Building a two-helix minibinder against a phosphoribosyltransferase

The most distinctive residue of this site is a phenylalanine that follows directly after two acidic residues in a loop, so that a greasy ring and negative charge lie side by side. A binder here has to satisfy both. The target is hypoxanthine phosphoribosyltransferase from Bacteroidales, a member of the enzyme family that salvages purine bases, and the chain shown may be one domain of it. The binder is a minibinder of 65 residues. Every structure and every ranking below is computed, and no experiment stands behind any of them.

Target sequence: MKRIQINSFIFEEIISSKQIEERVSEVARQINSEYQGKKPIFIPVLNGSFMFASNLIQQIDIPLEISFVKLKSYQGMESKGYIDEVSGLDVNITNRHVIIVEDIVESGLTTRYLMDKLSKYHPTSIQIATFLYKPQKLKEENHPLKYICFSIKDEFVVGYGLDLDGYYRNLNSVYQLVK

Starting binder sequence: MTIEEIEKRMKDLETIAKELMEEDIELEKDGNADPDLIDYVKDLIEATIRLHMKLAKMKERLENQ

In silico complex, binder last:
Amino acid sequence: MKRIQINSFIFEEIISSKQIEERVSEVARQINSEYQGKKPIFIPVLNGSFMFASNLIQQIDIPLEISFVKLKSYQGMESKGYIDEVSGLDVNITNRHVIIVEDIVESGLTTRYLMDKLSKYHPTSIQIATFLYKPQKLKEENHPLKYICFSIKDEFVVGYGLDLDGYYRNLNSVYQLVK
Amino acid sequence: MTIEEIEKRMKDLETIAKELMEEDIELEKDGNADPDLIDYVKDLIEATIRLHMKLAKMKERLENQ
């Protein structure tokens, strides 16, 4: 079992690079099948989704577009948990099929906010592809997730886009804090 | 803050994180623990470790002056 030490803390591999490749390939095949003729626009949410988005999208073999976005909150509004602005969207999504790409969905607040913002442009469809999902943190029956690579426990994880204070996004596996 | 002061706070945070991790383990064993309390403790563990990392970065910057 692989372990890494981060300062005084130990993290243990819970999802290997092989497991990630196999599962992302399955999701890619599902998307290739379900979006035939639809020319989807992928909208990865930076910074965290960059590893998952790169792996997923390079396996899509139908015409597609990509527009990265970054979600912002203004200074002094962080305690509300709301995102005030979407930055970086540089394609017209009206009457298009959109796939939002996330690194992890927990509460679903950022996902709902982004869905609401994008819906104002009247896309034909919006779906979510997420690398990780914490089901215990989201209890709504009407959740927007279409493609989920892995469901995990509510534990602290790093790697494959997920960071600790900006570091460790580049690890090719998912590591969980050892208690 | 001096490097020594930062190191002291980092060691205090390591102790706090260990205590919170032990609390999380005990609460999950309980079977009757409030799920909101467990969630809060897990959030505190993560926040404590993230603060520890921020102090480590500050120490490194001071050492490079």

The distinctive ring is the target's Phe156, preceded by Asp154 and Glu155. Around it lie the target's Phe9, Leu164 and Leu177, which are greasy, along with Asp165 and the positively charged Lys137 and Lys179. Two binder helices cover this surface. In helix 1, Ala17 and Met21 rest on greasy residues and Asp24 pairs with the target's Lys179. In helix 2, Ile49 sits among Phe9, Phe156, Leu164 and Leu177, while Lys42, Arg50, Lys54 and Lys57 face the acidic loops. This starting binder is the first working design, and each step below is compared with the working design of the moment.

The first step is E14Q/R50K, one substitution in each helix. The pair is disfavored by the calculation, and the working design stays as it is. Gln14 keeps the hydrogen bond to the target's Ser8 that Glu14 makes. Arg50 lies against Phe156 and Leu164 and hydrogen-bonds to the backbone of Asp163; Lys50 keeps only a faint touch on Leu164 and Asp165. The likelier cause is therefore the loss of arginine's broader, flatter charged group, though the two substitutions are not separated.

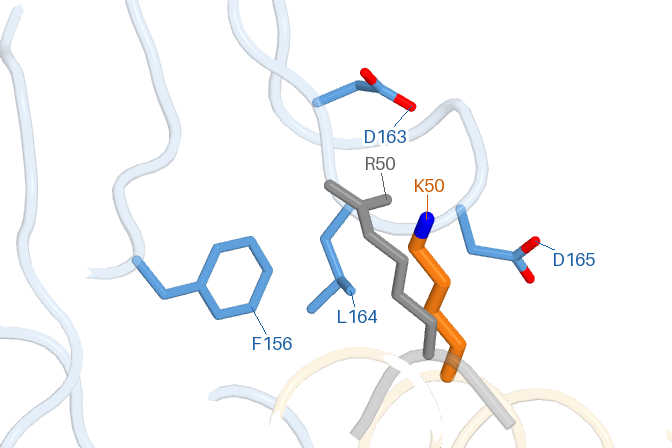
Close-up of R50K, with the old side chain in gray, the new one in orange and the target's Phe156, Asp163, Leu164 and Asp165 in blue. These views use one predicted model apiece and draw its polar contacts as dashes; the discussion ignores those that don't recur across predictions.

Next comes I49V, in the greasy middle of helix 2. The calculation sees no real difference, and the substitution is not carried forward. Valine still rests on Phe9, Phe156 and Leu164, but the contact Ile49 makes with Leu177 is gone. Valine is only slightly smaller than isoleucine and just as greasy, which probably explains why so little changes.

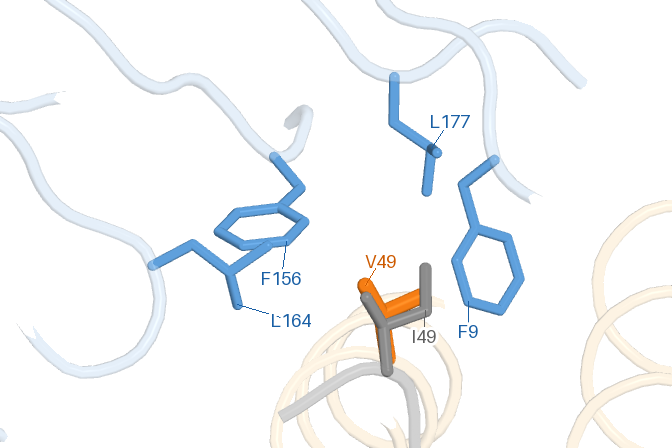
Close-up of I49V, with the target's Phe9, Phe156, Leu164 and Leu177.

The following step, D39N/K54I, changes two charged residues of helix 2. It ranks lower, so neither substitution is kept. Asp39 forms a salt bridge with the target's Lys137, and Lys54 forms one with Asp165. Asn39 and Ile54 are both uncharged, and each is left with only a slight contact with the target. Losing two attractions between opposite charges is a reasonable explanation, but the step cannot say which loss matters more.

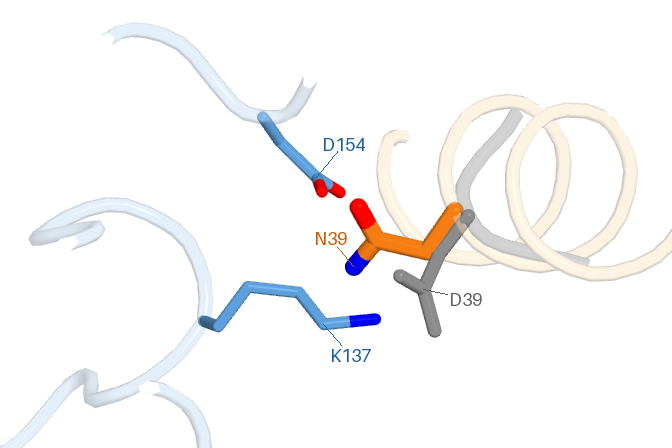
Close-up of D39N, with the target's Lys137 and Asp154.

K18N follows, in helix 1. Its predicted effect is neutral, and the working design is unchanged. Lys18 has no steady contact with the target, and neither does Asn18. A side chain that does not touch its partner can often be exchanged at little cost.

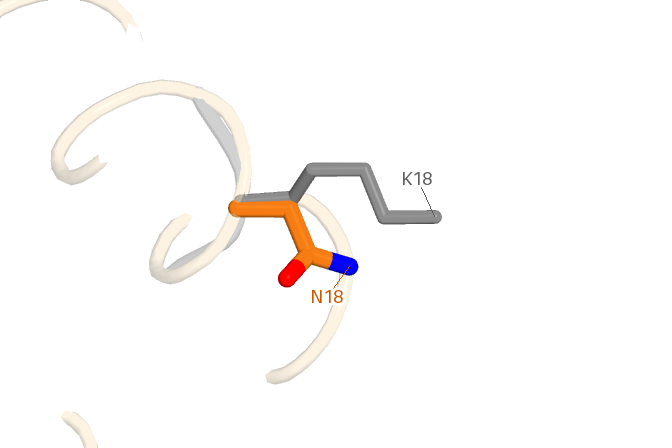
Close-up of K18N, where no target residue is close enough to be drawn.

Position 39 is then revisited with D39W. The calculation ranks it level with the working design, which stays in place. Asp39 pairs with Lys137 but also sits near Asp154, a residue of its own charge. Trp39 gives up the salt bridge and lies against Lys137 instead. The broad contact may roughly make up for the lost charge pair.

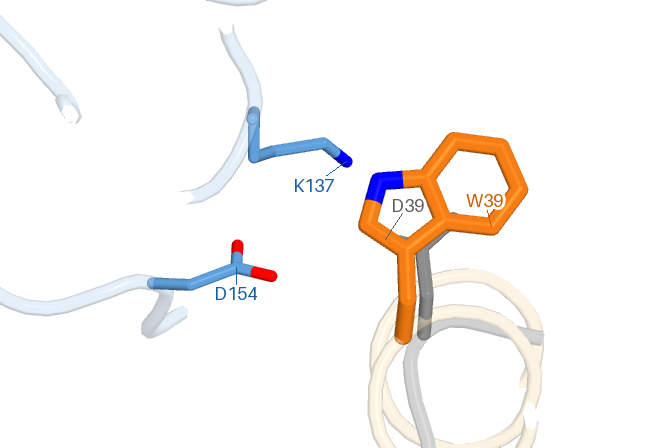
Close-up of D39W, with the target's Lys137 and Asp154.

The next step is E14K/I49V. The predicted effect is strongly negative, and both substitutions are dropped. Lys14 still rests on Ser8 but lacks the hydrogen bond of Glu14, and elsewhere Asp24 loses its salt bridge with Lys179. Since I49V alone makes no difference to the ranking, the damage probably comes from E14K, either by itself or in combination with the valine.

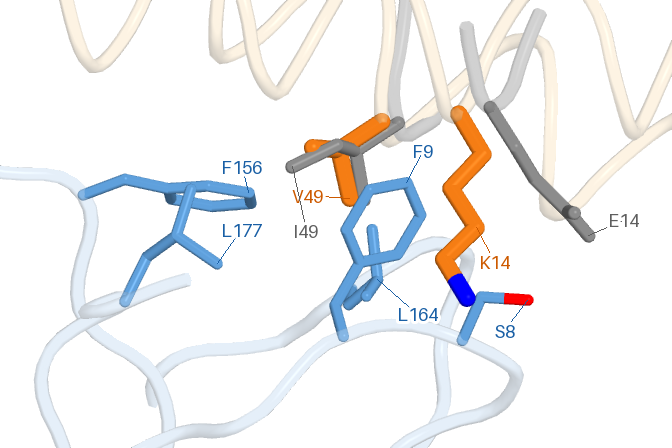
Close-up of I49V and E14K, with the target's Ser8, Phe9, Phe156, Leu164 and Leu177.

K42G acts on the helix 2 residue nearest the acidic pair. It is disfavored by the calculation, and Lys42 remains. That lysine lies against Asp154 and forms a salt bridge with Glu155, even though the target's Lys179 is close by. Gly42 has no side chain and makes no steady contact, so the loss of a positive charge beside two acids is the natural inference.

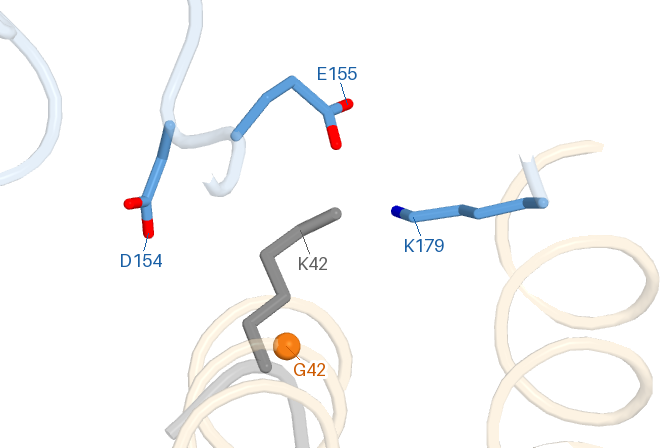
Close-up of K42G, with the target's Asp154, Glu155 and Lys179.

I45E tests a position of helix 2 at the edge of the contact area. It ranks about equal to the working design and is not adopted. Ile45 only grazes Leu177, so there is little to lose. Glu45 comes near Glu155, an unfavorable pairing of like charges, yet the ranking hardly responds; perhaps the position is too marginal to matter much.

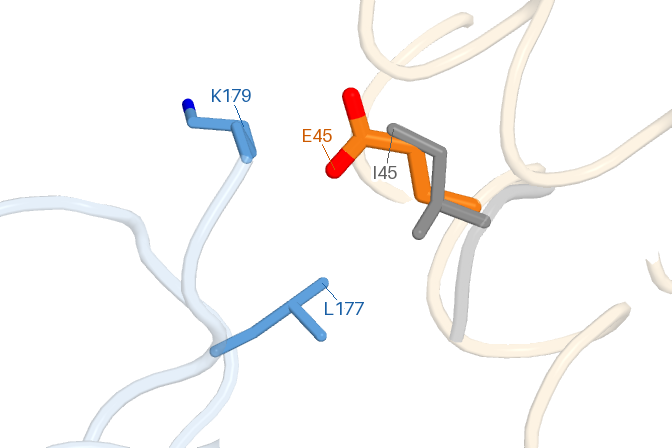
Close-up of I45E, with the target's Leu177 and Lys179.

A56S adds a single hydroxyl group further along helix 2. It is favored by the calculation, and Ser56 enters the working design. Both Ala56 and Ser56 make only a slight contact with the target's Asn7, so the contacts do not explain the gain.

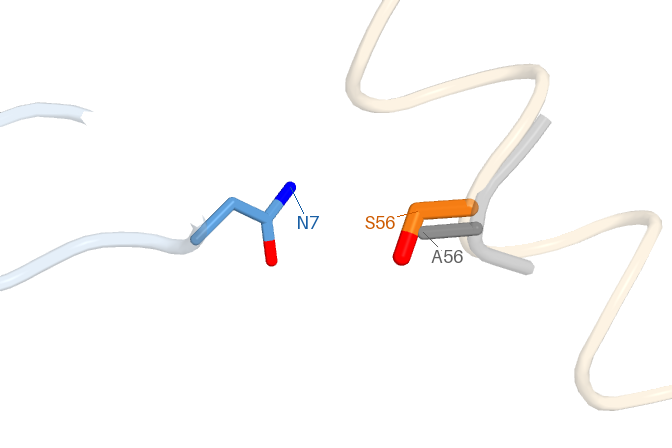
Close-up of A56S, with the target's Asn7.

On this new background comes E28V/K57Q, one substitution in each helix. It ranks lower, and neither change is kept. Glu28 sits near Glu155, so valine removes a repulsion. Gln57 still hydrogen-bonds to Asp165, including its backbone, and still rests on Tyr167, but the salt bridge of Lys57 with Asp165 is gone. That lost charge pair is the more plausible cause, though the pair of substitutions leaves it unproven.

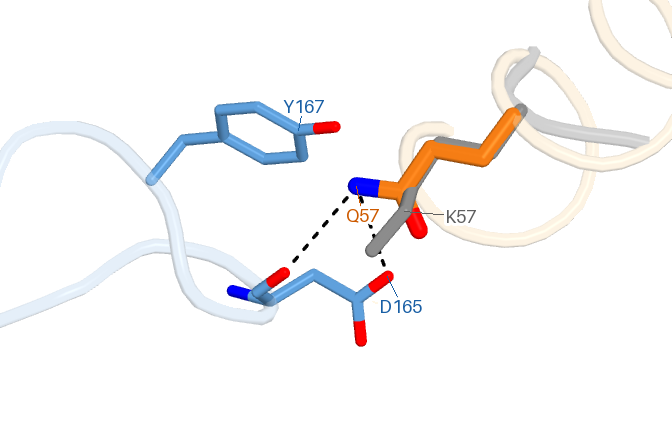
Close-up of K57Q, with the target's Asp165 and Tyr167.

K18N/D39S combines a substitution already seen alone with a new one at position 39. The predicted effect is positive, and both changes join the working design. Asn18, like Lys18, has no steady contact. Ser39 gives up the salt bridge with Lys137 and only grazes Lys137 and Asp154. K18N made no difference by itself in the starting design, which points towards D39S, but D39S has not been tried alone and the contacts offer no clear reason for the gain.

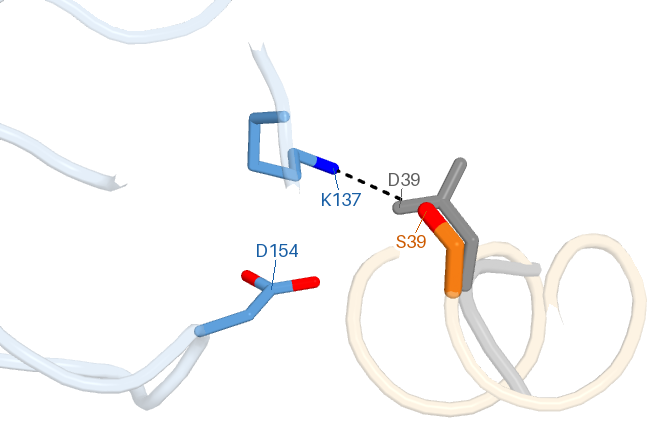
Close-up of D39S, with the target's Lys137 and Asp154.

S39E puts a negative charge back at that position. The calculation finds the two versions equivalent, and Ser39 stays. Glu39 does form a salt bridge with Lys137, yet the ranking does not rise. One possible reason is that the binder's Asp43 already pairs with the same lysine.

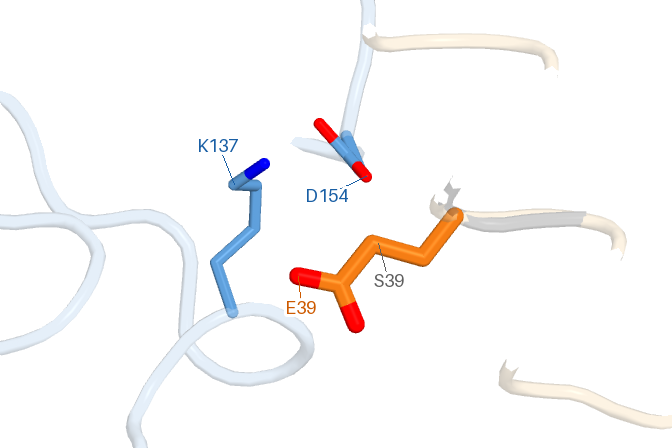
Close-up of S39E, with the target's Lys137 and Asp154.

M53F enlarges a greasy residue in helix 2. It is favored by the calculation, and Phe53 is carried forward. Met53 rests on Leu164, Asp165 and Tyr167; Phe53 keeps all of these and adds Ile6 and Tyr168. Ser56 now hydrogen-bonds to Asn7, while Glu14 loses its hydrogen bond to Ser8. A flat aromatic ring probably suits this patch, where greasy and aromatic residues meet.

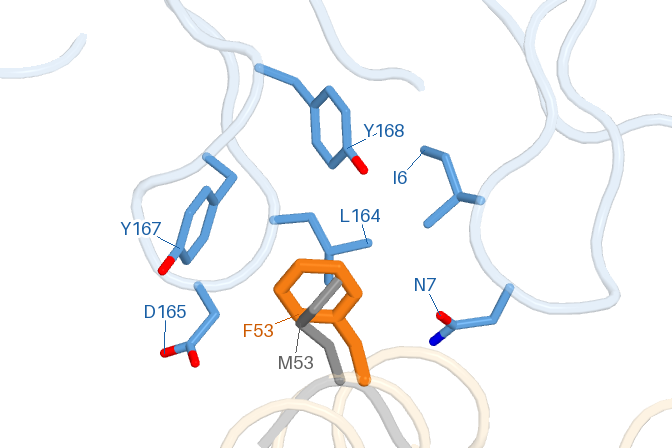
Close-up of M53F, with the target's Ile6, Asn7, Leu164, Asp165, Tyr167 and Tyr168.

S39A takes the hydroxyl away from position 39. The ranking is essentially unmoved, and serine is retained. In the current working design Ser39 hydrogen-bonds to Lys137, whereas Ala39 only brushes Asp154. That hydrogen bond therefore seems to contribute little to the predicted binding.

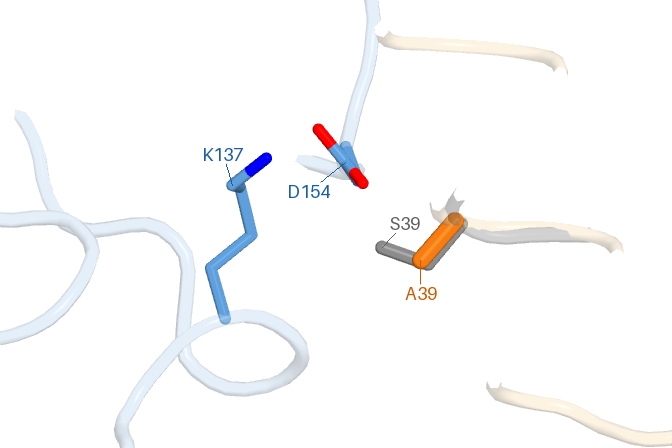
Close-up of S39A, with the target's Lys137 and Asp154.

I45Y/F53L changes two greasy positions of helix 2. It ranks far lower, and both substitutions are discarded. Tyr45 gains a hydrogen bond to Glu155 and a firmer contact with Leu177. Leu53, however, keeps only Leu164 and Asp165, losing Ile6, Tyr167 and Tyr168, and Ser56 loses its bond to Asn7. The missing aromatic ring is a likely contributor, although tyrosine at 45 may also do harm.

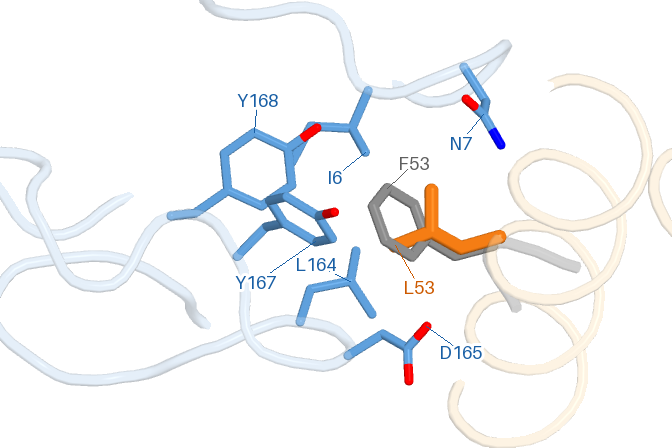
Close-up of F53L, with the target's Ile6, Asn7, Leu164, Asp165, Tyr167 and Tyr168.

I49W places a much larger side chain at the center of helix 2. The calculation disfavors it heavily, and Ile49 stays. Trp49 touches the same Phe9, Phe156 and Leu177 as isoleucine does, but in helix 1 Met21 loses Leu177 and Ile25 loses Lys179. The likely reason is size: tryptophan seems too bulky for a space that helix 1 also has to share.

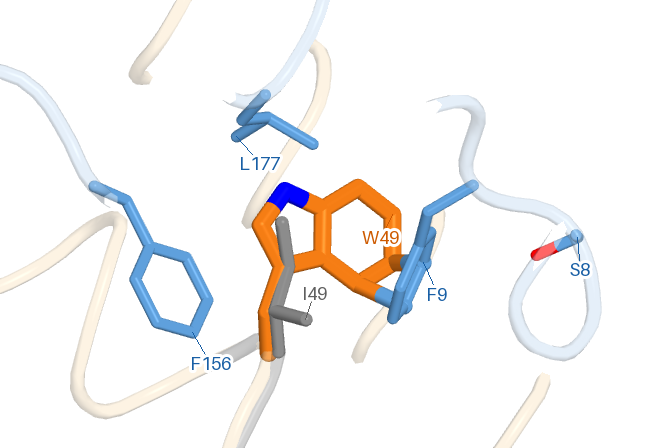
Close-up of I49W, with the target's Ser8, Phe9, Phe156 and Leu177.

E46L swaps a charged residue of helix 2 for a greasy one. The predicted effect is strongly negative, and Glu46 is kept. Leu46 still rests on Phe156, so the direct contact survives. Its neighbors fare worse: Ile49 and Arg50 both lose Phe156, and Arg50 loses its hydrogen bond to the backbone of Asp163. The harm appears to come through these neighbors, though the contacts do not show how.

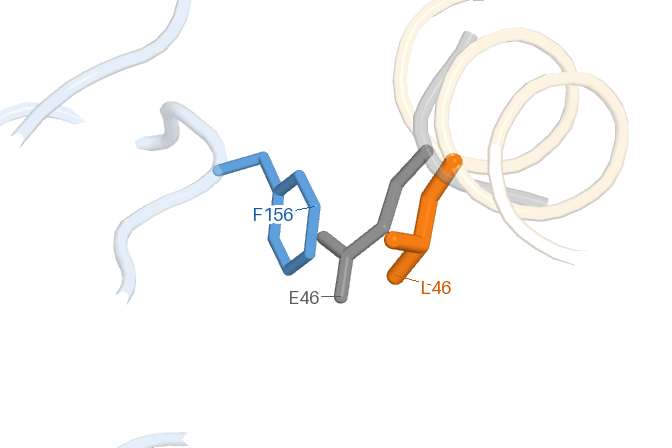
Close-up of E46L, with the target's Phe156.

The best design overall is the one carrying K18N/D39S/M53F/A56S, which ranks far higher than the starting binder and has a confidently predicted interface.

Final binder sequence: MTIEEIEKRMKDLETIANELMEEDIELEKDGNADPDLISYVKDLIEATIRLHFKLSKMKERLENQ

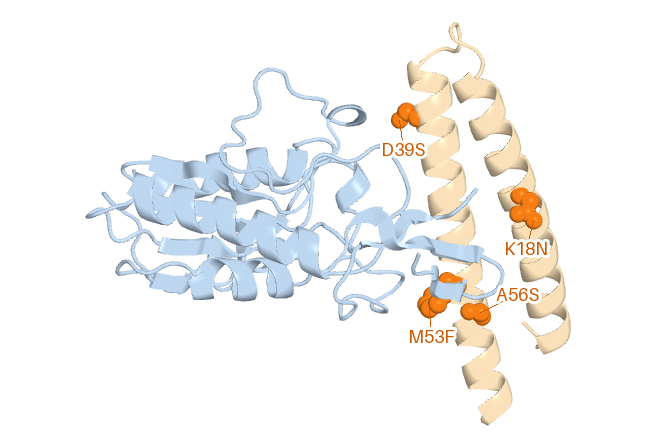
The whole final complex, with the target in pale blue, the binder in pale orange and the side chains that differ from the start as orange spheres.

What does this target want from a binder? The predictions favor a helix with a greasy center and positive charges around it. At position 53 they favor phenylalanine, which spans Ile6, Leu164 and the tyrosines; methionine ranks lower, and leucine fell far behind in a paired step. At 49 they favor a medium-sized aliphatic residue, isoleucine or valine, and speak against tryptophan. Lysine at 42 suits Asp154 and Glu155. Arginine at 50 and lysines at 54 and 57 suit the loop from Asp163 to Tyr167, though the evidence for these three comes from paired substitutions. Glutamate is best left at 46, and lysine at 14 is best avoided, with some doubt because it was tried only alongside I49V. Serine at 56 is favored without a clear reason. Position 39 is forgiving: serine, alanine and glutamate rank alike there, so a charge facing Lys137 is not required. The wider lesson is that a new contact does not guarantee a better prediction, especially when it disturbs the neighbors that hold Phe156.